A single glutamate on a helix gives this site its character: in the starting model, two arginines from the binder both pair with it. The target is 2-iminobutanoate/2-iminopropanoate deaminase, a bacterial enzyme. The binder is a nanobody, a single antibody domain that makes contact through three loops, CDR1 to CDR3. Nothing described here was made or assayed; the structures and the binding outcomes alike are computed.

Target sequence: MVRKVYNAEGVAASGPYSHAVDAGEFVYFSGQTAMNTIDGPDLTGNIAAQTEQCFNNLFKVMAEADVTSEDVVKVNVYLTTMKNFDAMNEVYKTLFQAPYPARTCVAVLELPLGAEVEIEIVAKK

Starting nanobody sequence: QVQLVESGGGSVQAGGSLRLSCAASGSLSRDVVVGWFRQAPGKEREGVAALINRFDVAYYANSVKGRFTVSLDNAKNTVYLQMNSLKPEDTALYYCAAELNLRVGPLPEEDYDYWGQGTQVTVSA

Residues are numbered sequentially along each chain. The target's glutamate is E52, held by salt bridges from the binder's R30 (CDR1) and R54 (CDR2); R54 also hydrogen-bonds to T94. Around it lies a greasy patch. The binder's F55 packs on E52, N56, F59 and L95, and its backbone hydrogen-bonds to N56. V57 packs on F59 and K60. Y59 packs on A63 and V67, and its side chain hydrogen-bonds to the backbone of V67. From CDR3, R103 forms a salt bridge with a second target glutamate, E70, while V104 packs on F59 and S69 and hydrogen-bonds to S69 through its backbone. P106 rests on T68.

Each variant below was built on the baseline, meaning the best design up to that point.

## L102->V/D111->Y

Both substitutions fell in CDR3. L102 lightly touched the target's T94, L95 and Q97; D111 had no steady contact. For this variant, the interface with the target was predicted to bind far worse, and the baseline stayed as it was. The model gave no reliable placement for either new side chain. Valine is smaller than leucine, which may have weakened the contact near L95, but the two changes cannot be separated.

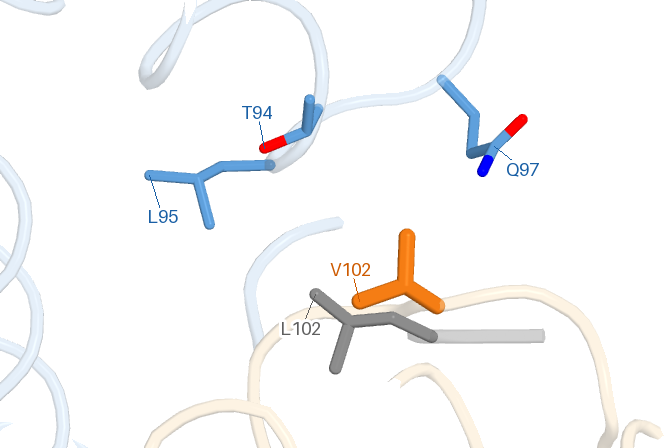
L102->V near the target's T94, L95 and Q97, with the old side chain in gray, the new one in orange and the target in blue. These views use one predicted model apiece and draw its polar contacts as dashes; the text counts only contacts that most of the models share.

## L102->I/D111->Y/Y112->V

All three substitutions lay in CDR3. L102 had its light contacts with T94, L95 and Q97, while D111 and Y112 had none that were steady. Bottom line on the triple substitution: improved binding, by prediction, and it became the new baseline. I102 grazed T94 and Q97, Y111 brushed E70, and V112 touched nothing steadily, while R103 lost its salt bridge with E70 in this model. Removing the acidic D111 from the neighborhood of acidic E70 may have helped, though no single change can be credited.

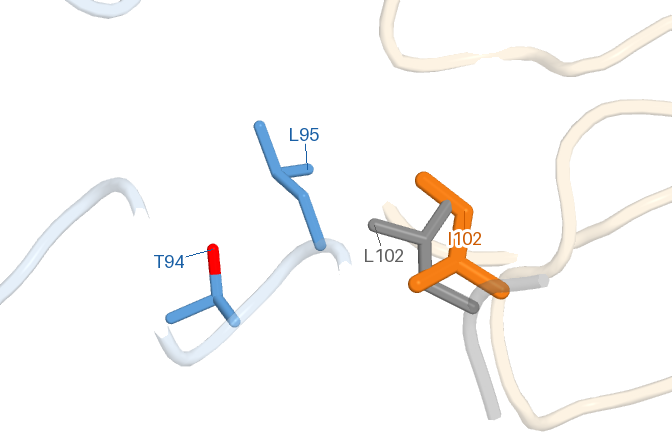
L102->I beside the target's T94 and L95.

## Y59->H/P106->S

In CDR2, Y59 packed on A63 and V67 and hydrogen-bonded to the backbone of V67. In CDR3, P106 lightly touched T68. As a result of the paired substitution, predicted affinity decreased greatly, and the baseline was kept. Neither new residue could be placed with confidence. Histidine lacks tyrosine's hydroxyl and is smaller, a plausible cost at position 59, but the serine may share the blame.

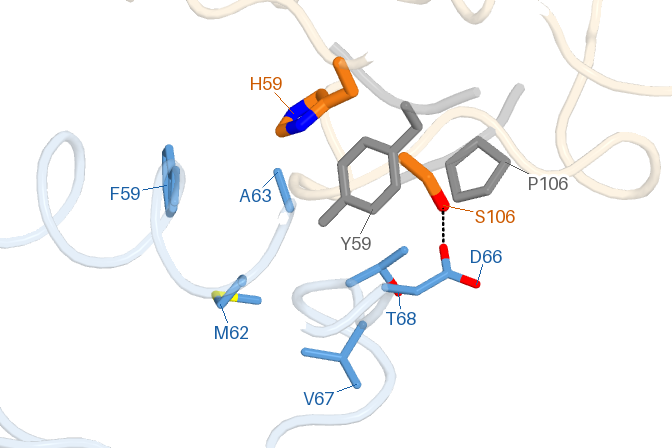
Y59->H and P106->S, with the target's F59, M62, A63, D66, V67 and T68.

## I102->L

This substitution returned position 102 to leucine, leaving Y111 and V112 in place. I102 had touched T94 and Q97 lightly. For the I102->L variant, the interface was predicted to bind better, and leucine was carried forward. L102 touched T94, L95 and Q97. The two side chains are equally greasy and differ only in branching, so leucine's shape probably suits the contact with L95 better. Isoleucine is therefore unlikely to have been the source of the earlier triple's gain.

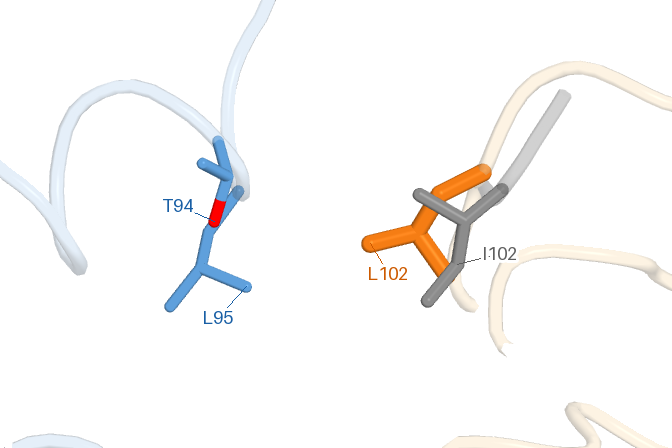
I102->L beside the target's T94 and L95.

## A58->K/P106->N

A58, in CDR2, lay lightly against A63, and P106 in CDR3 against T68. Bottom line on A58->K/P106->N: much poorer binding in the predictions, so the baseline stood. K58 still only grazed A63, whereas N106 packed on T68, as did Y59. Meanwhile V104 lost its packing on F59 and its backbone hydrogen bond with S69, and F55 lost its backbone hydrogen bond to N56. The new contacts probably did not repay those losses; which substitution caused them is unresolved.

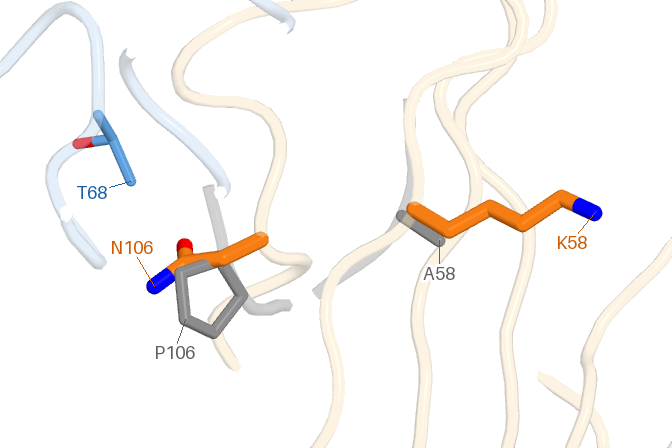
P106->N and A58->K, with the target's T68.

## V57->Y/A58->S

These neighbors sit in CDR2. V57 packed on F59 and K60, and A58 lightly touched A63. As a result of the double substitution, affinity was predicted to fall sharply, and the baseline did not change. The model settled on no dependable position for Y57 or S58. Tyrosine is much larger than valine and may not have fitted where V57 packed, although the serine's part is unknown.

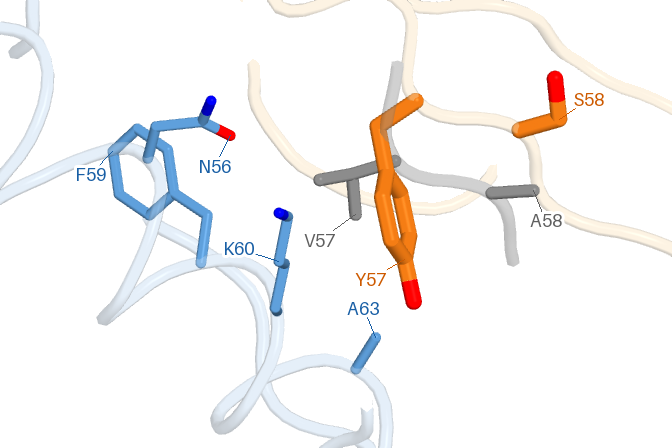
V57->Y and A58->S, with the target's N56, F59, K60 and A63.

## R54->D/L102->I/R103->F

R54 held E52 by a salt bridge and hydrogen-bonded to T94; L102 touched T94, L95 and Q97; R103 formed its salt bridge with E70. For this variant, the interface was modelled as binding far worse, and the baseline remained. None of the three new residues had a trustworthy pose. The likeliest reason is charge: aspartate would set a negative group against negative E52, and phenylalanine cannot pair with E70. The shares of the loss remain unknown.

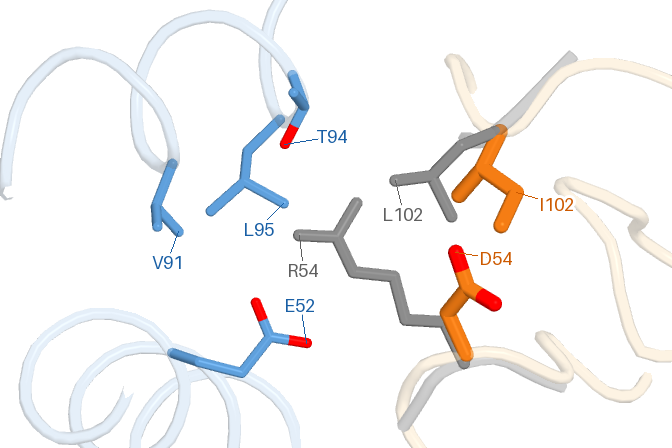
R54->D and L102->I, laid onto the earlier design's pose, with the target's E52, V91, T94 and L95.

## D31->N

D31, in CDR1, had no steady contact with the target. Bottom line on D31->N: far poorer binding, according to the prediction, and the aspartate was retained. N31 also touched nothing steadily, and P106 now packed on T68. The substitution removed a negative charge and changed little in size, but the contacts do not explain so large a drop.

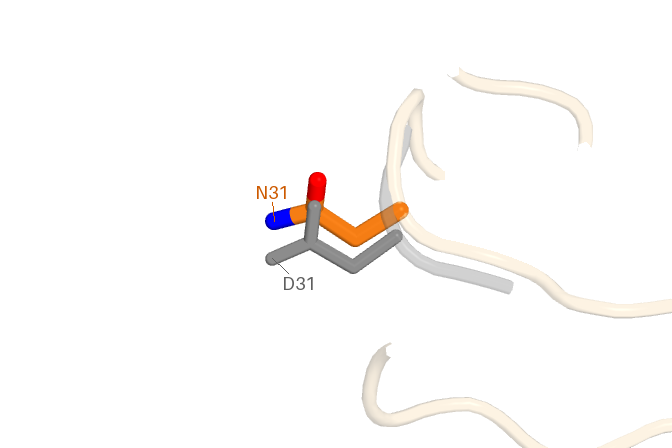
D31->N, where no target residue lies close enough to be drawn.

## Y59->K/Y111->M

Y59 packed on A63 and V67 and hydrogen-bonded to the backbone of V67, while Y111 in CDR3 only brushed E70. As a result of these substitutions, computed affinity decreased greatly, and both tyrosines stayed in the baseline. Neither new side chain was confidently placed. Lysine offers a flexible charged chain in place of an aromatic ring, probably a poor exchange beside A63 and V67.

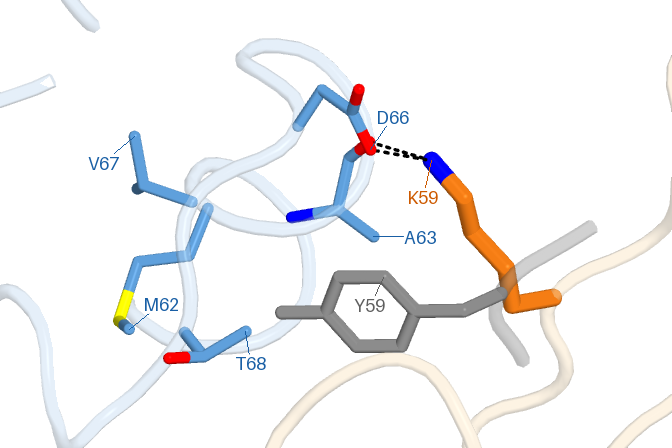
Y59->K, with the target's M62, A63, D66, V67 and T68.

## P106->Q

P106 rested lightly on T68, and here it was the only residue changed. For the P106->Q variant, the interface was predicted to bind far worse, so proline was kept. Q106 actually gained contacts, a hydrogen bond to D66 and packing on T68. But V104 lost its packing on F59 and its backbone hydrogen bonds to S69. The polar glutamine probably gained less than the neighboring valine gave up.

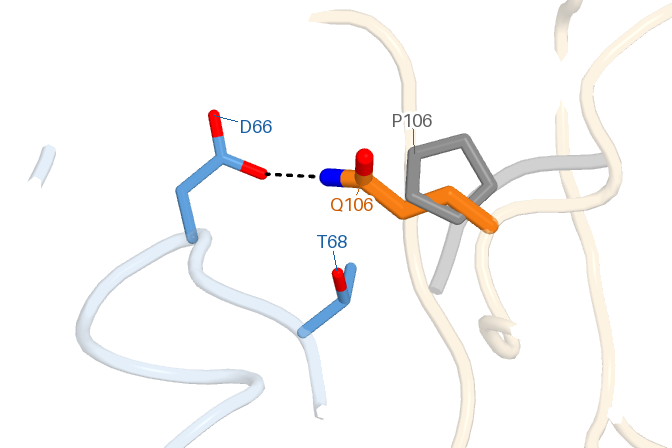
P106->Q, with the target's D66 and T68.

## R30->K/F55->L/Y59->R

R30 formed a salt bridge with E52. F55 packed on E52, N56, F59 and L95, with a backbone hydrogen bond to N56, and Y59 held A63 and V67. Bottom line on the triple: much poorer binding, as modelled, and no change to the baseline. No new residue had a reliable pose. Since lysine keeps R30's positive charge, the loss of two aromatic rings is the more likely cause, but this variant cannot prove it.

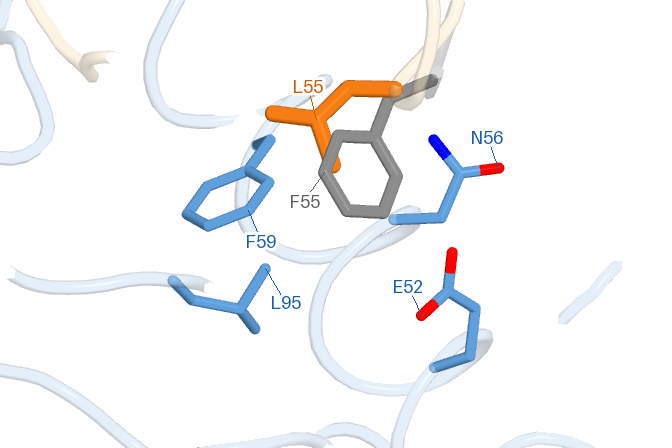
F55->L, laid onto the earlier design's pose, with the target's E52, N56, F59 and L95.

## L102->K

L102 lightly touched T94, L95 and Q97. As a result of L102->K alone, affinity was predicted to drop heavily, and leucine stayed. K102 made a backbone hydrogen bond to Q97 and P106 packed on T68, but V104 no longer packed on S69. A charged lysine is probably a poor substitute for a greasy side chain next to L95.

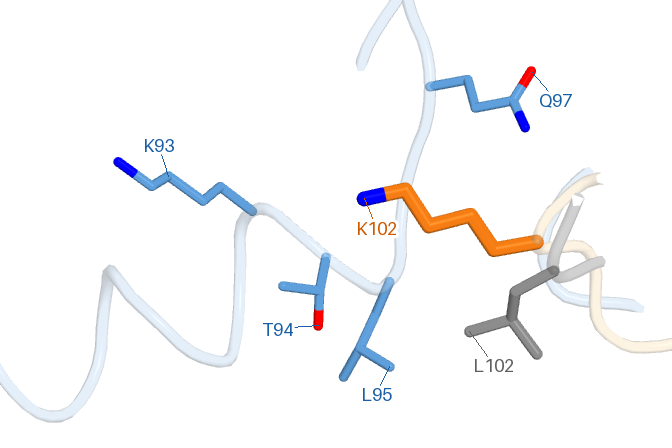
L102->K, with the target's K93, T94, L95 and Q97.

## G105->I

G105, between V104 and P106 in CDR3, lightly touched T68. For the G105->I variant, the interface was expected to bind far worse, and the baseline kept its glycine. I105 packed on T68, yet V104 lost its packing on F59 and its backbone hydrogen bond with S69, and F55 lost its backbone hydrogen bond to N56. Glycine has no side chain, so isoleucine's bulk probably disturbed its neighbors.

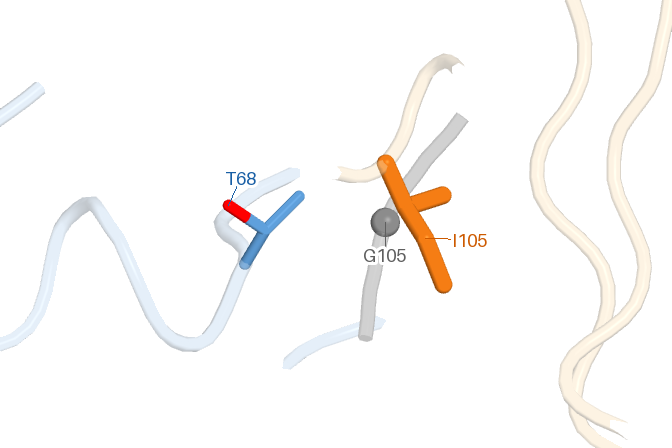
G105->I beside the target's T68.

## F55->Y/V57->T/Y59->F

This variant changed three CDR2 contacts: F55 on E52, N56, F59 and L95; V57 on F59 and K60; and Y59 on A63 and V67. Bottom line on the three together: binding predicted to be far poorer, with the baseline unchanged. None of the new side chains was placed with confidence. Phenylalanine at 59 lacks the hydroxyl that tyrosine used to reach the backbone of V67, a likely part of the cost, though not separable from the rest.

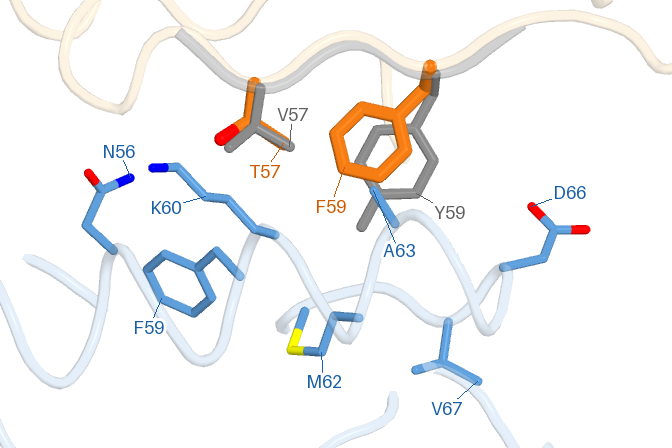
Y59->F and V57->T, laid onto the earlier design's pose, with the target's N56, F59, K60, M62, A63, D66 and V67.

## V33->T/P108->R

V33 in CDR1 and P108 in CDR3 both lacked steady contact with the target. As a result of this pair, predicted affinity increased, and both substitutions entered the baseline. T33 still touched nothing steadily, but R108 formed a salt bridge with E70. That opposite-charge pairing is the probable reason, although the threonine was never tested apart from it.

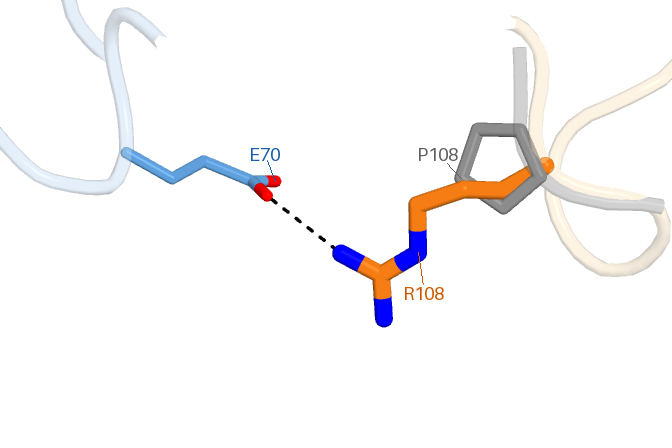
P108->R and the target's E70.

## R54->Y

R54 held E52 by a salt bridge and hydrogen-bonded to T94. For the R54->Y variant, the interface was predicted to bind far worse, and arginine was retained. Y54 had no dependable pose. Tyrosine carries no positive charge to pair with E52, which probably accounts for much of the loss.

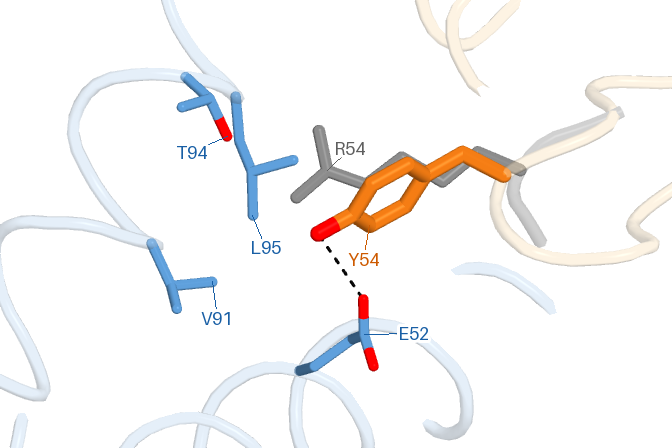
R54->Y, with the target's E52, V91, T94 and L95.

## Y111->M

Y111 only brushed E70. Bottom line on Y111->M: binding essentially unaffected in the prediction, and the baseline kept its tyrosine. M111 had no steady contact, while R103 packed on T68 and E70 and V104 on M62. With so little contact at stake, a small effect is unsurprising. It also suggests that the heavy loss in Y59->K/Y111->M came mainly from position 59.

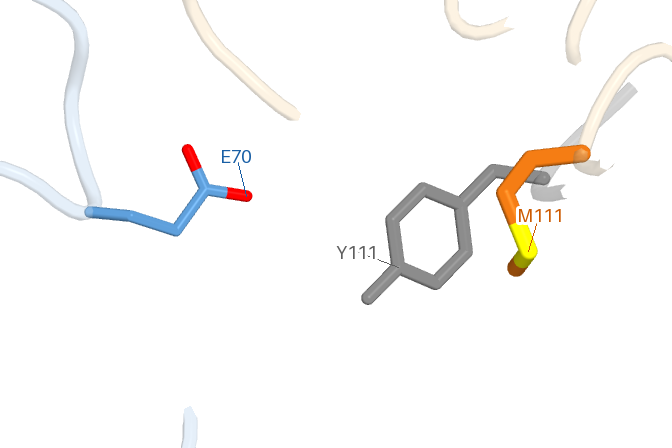
Y111->M and the target's E70.

## The final design

The overall best was the V33->T/P108->R variant, which also carried D111->Y and Y112->V. It was predicted to bind far better than the starting design, through a confidently modelled interface in which R103 and R108 both pair with E70.

Final nanobody sequence: QVQLVESGGGSVQAGGSLRLSCAASGSLSRDVTVGWFRQAPGKEREGVAALINRFDVAYYANSVKGRFTVSLDNAKNTVYLQMNSLKPEDTALYYCAAELNLRVGPLREEYVDYWGQGTQVTVSA

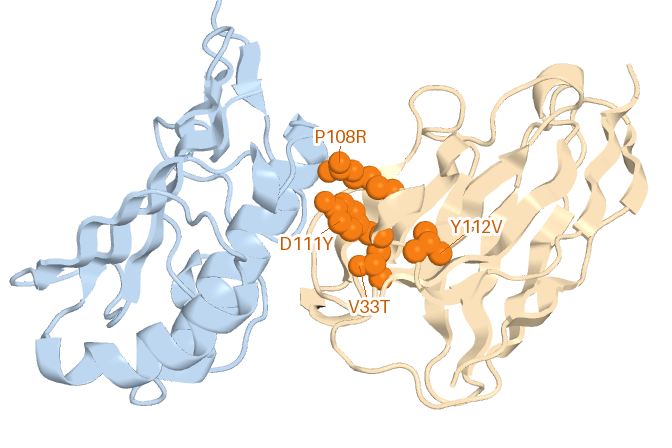
The whole final complex, with the target in pale blue, the binder in pale orange and the side chains that differ from the start as orange spheres.

## What this target wants from a binder

The predictions favor positive charge opposite the two glutamates. Arginine at 54 serves E52: tyrosine there alone was costly, and aspartate failed in company. R30 supports the same glutamate, though lysine there was tried only alongside other changes. For E70, R103 and R108 are the favored partners, with the evidence for each coming from combined substitutions.

Between the charges, the site favors close-fitting, greasy side chains. Leucine at 102 outdid isoleucine, and lysine there was harmful. F55, V57 and Y59 were best left alone; every variant that altered them lost heavily, but always with other substitutions present. The case is firmest for Y59, where histidine, lysine, arginine and phenylalanine all accompanied large losses.

The stretch around V104 calls for restraint. Isoleucine at 105 and glutamine at 106 each gained contacts of their own while V104 lost some, and predicted binding fell. Contacts are therefore best judged across the whole interface. D31 also merits keeping, for reasons the model does not show, whereas position 111 tolerates either tyrosine or methionine.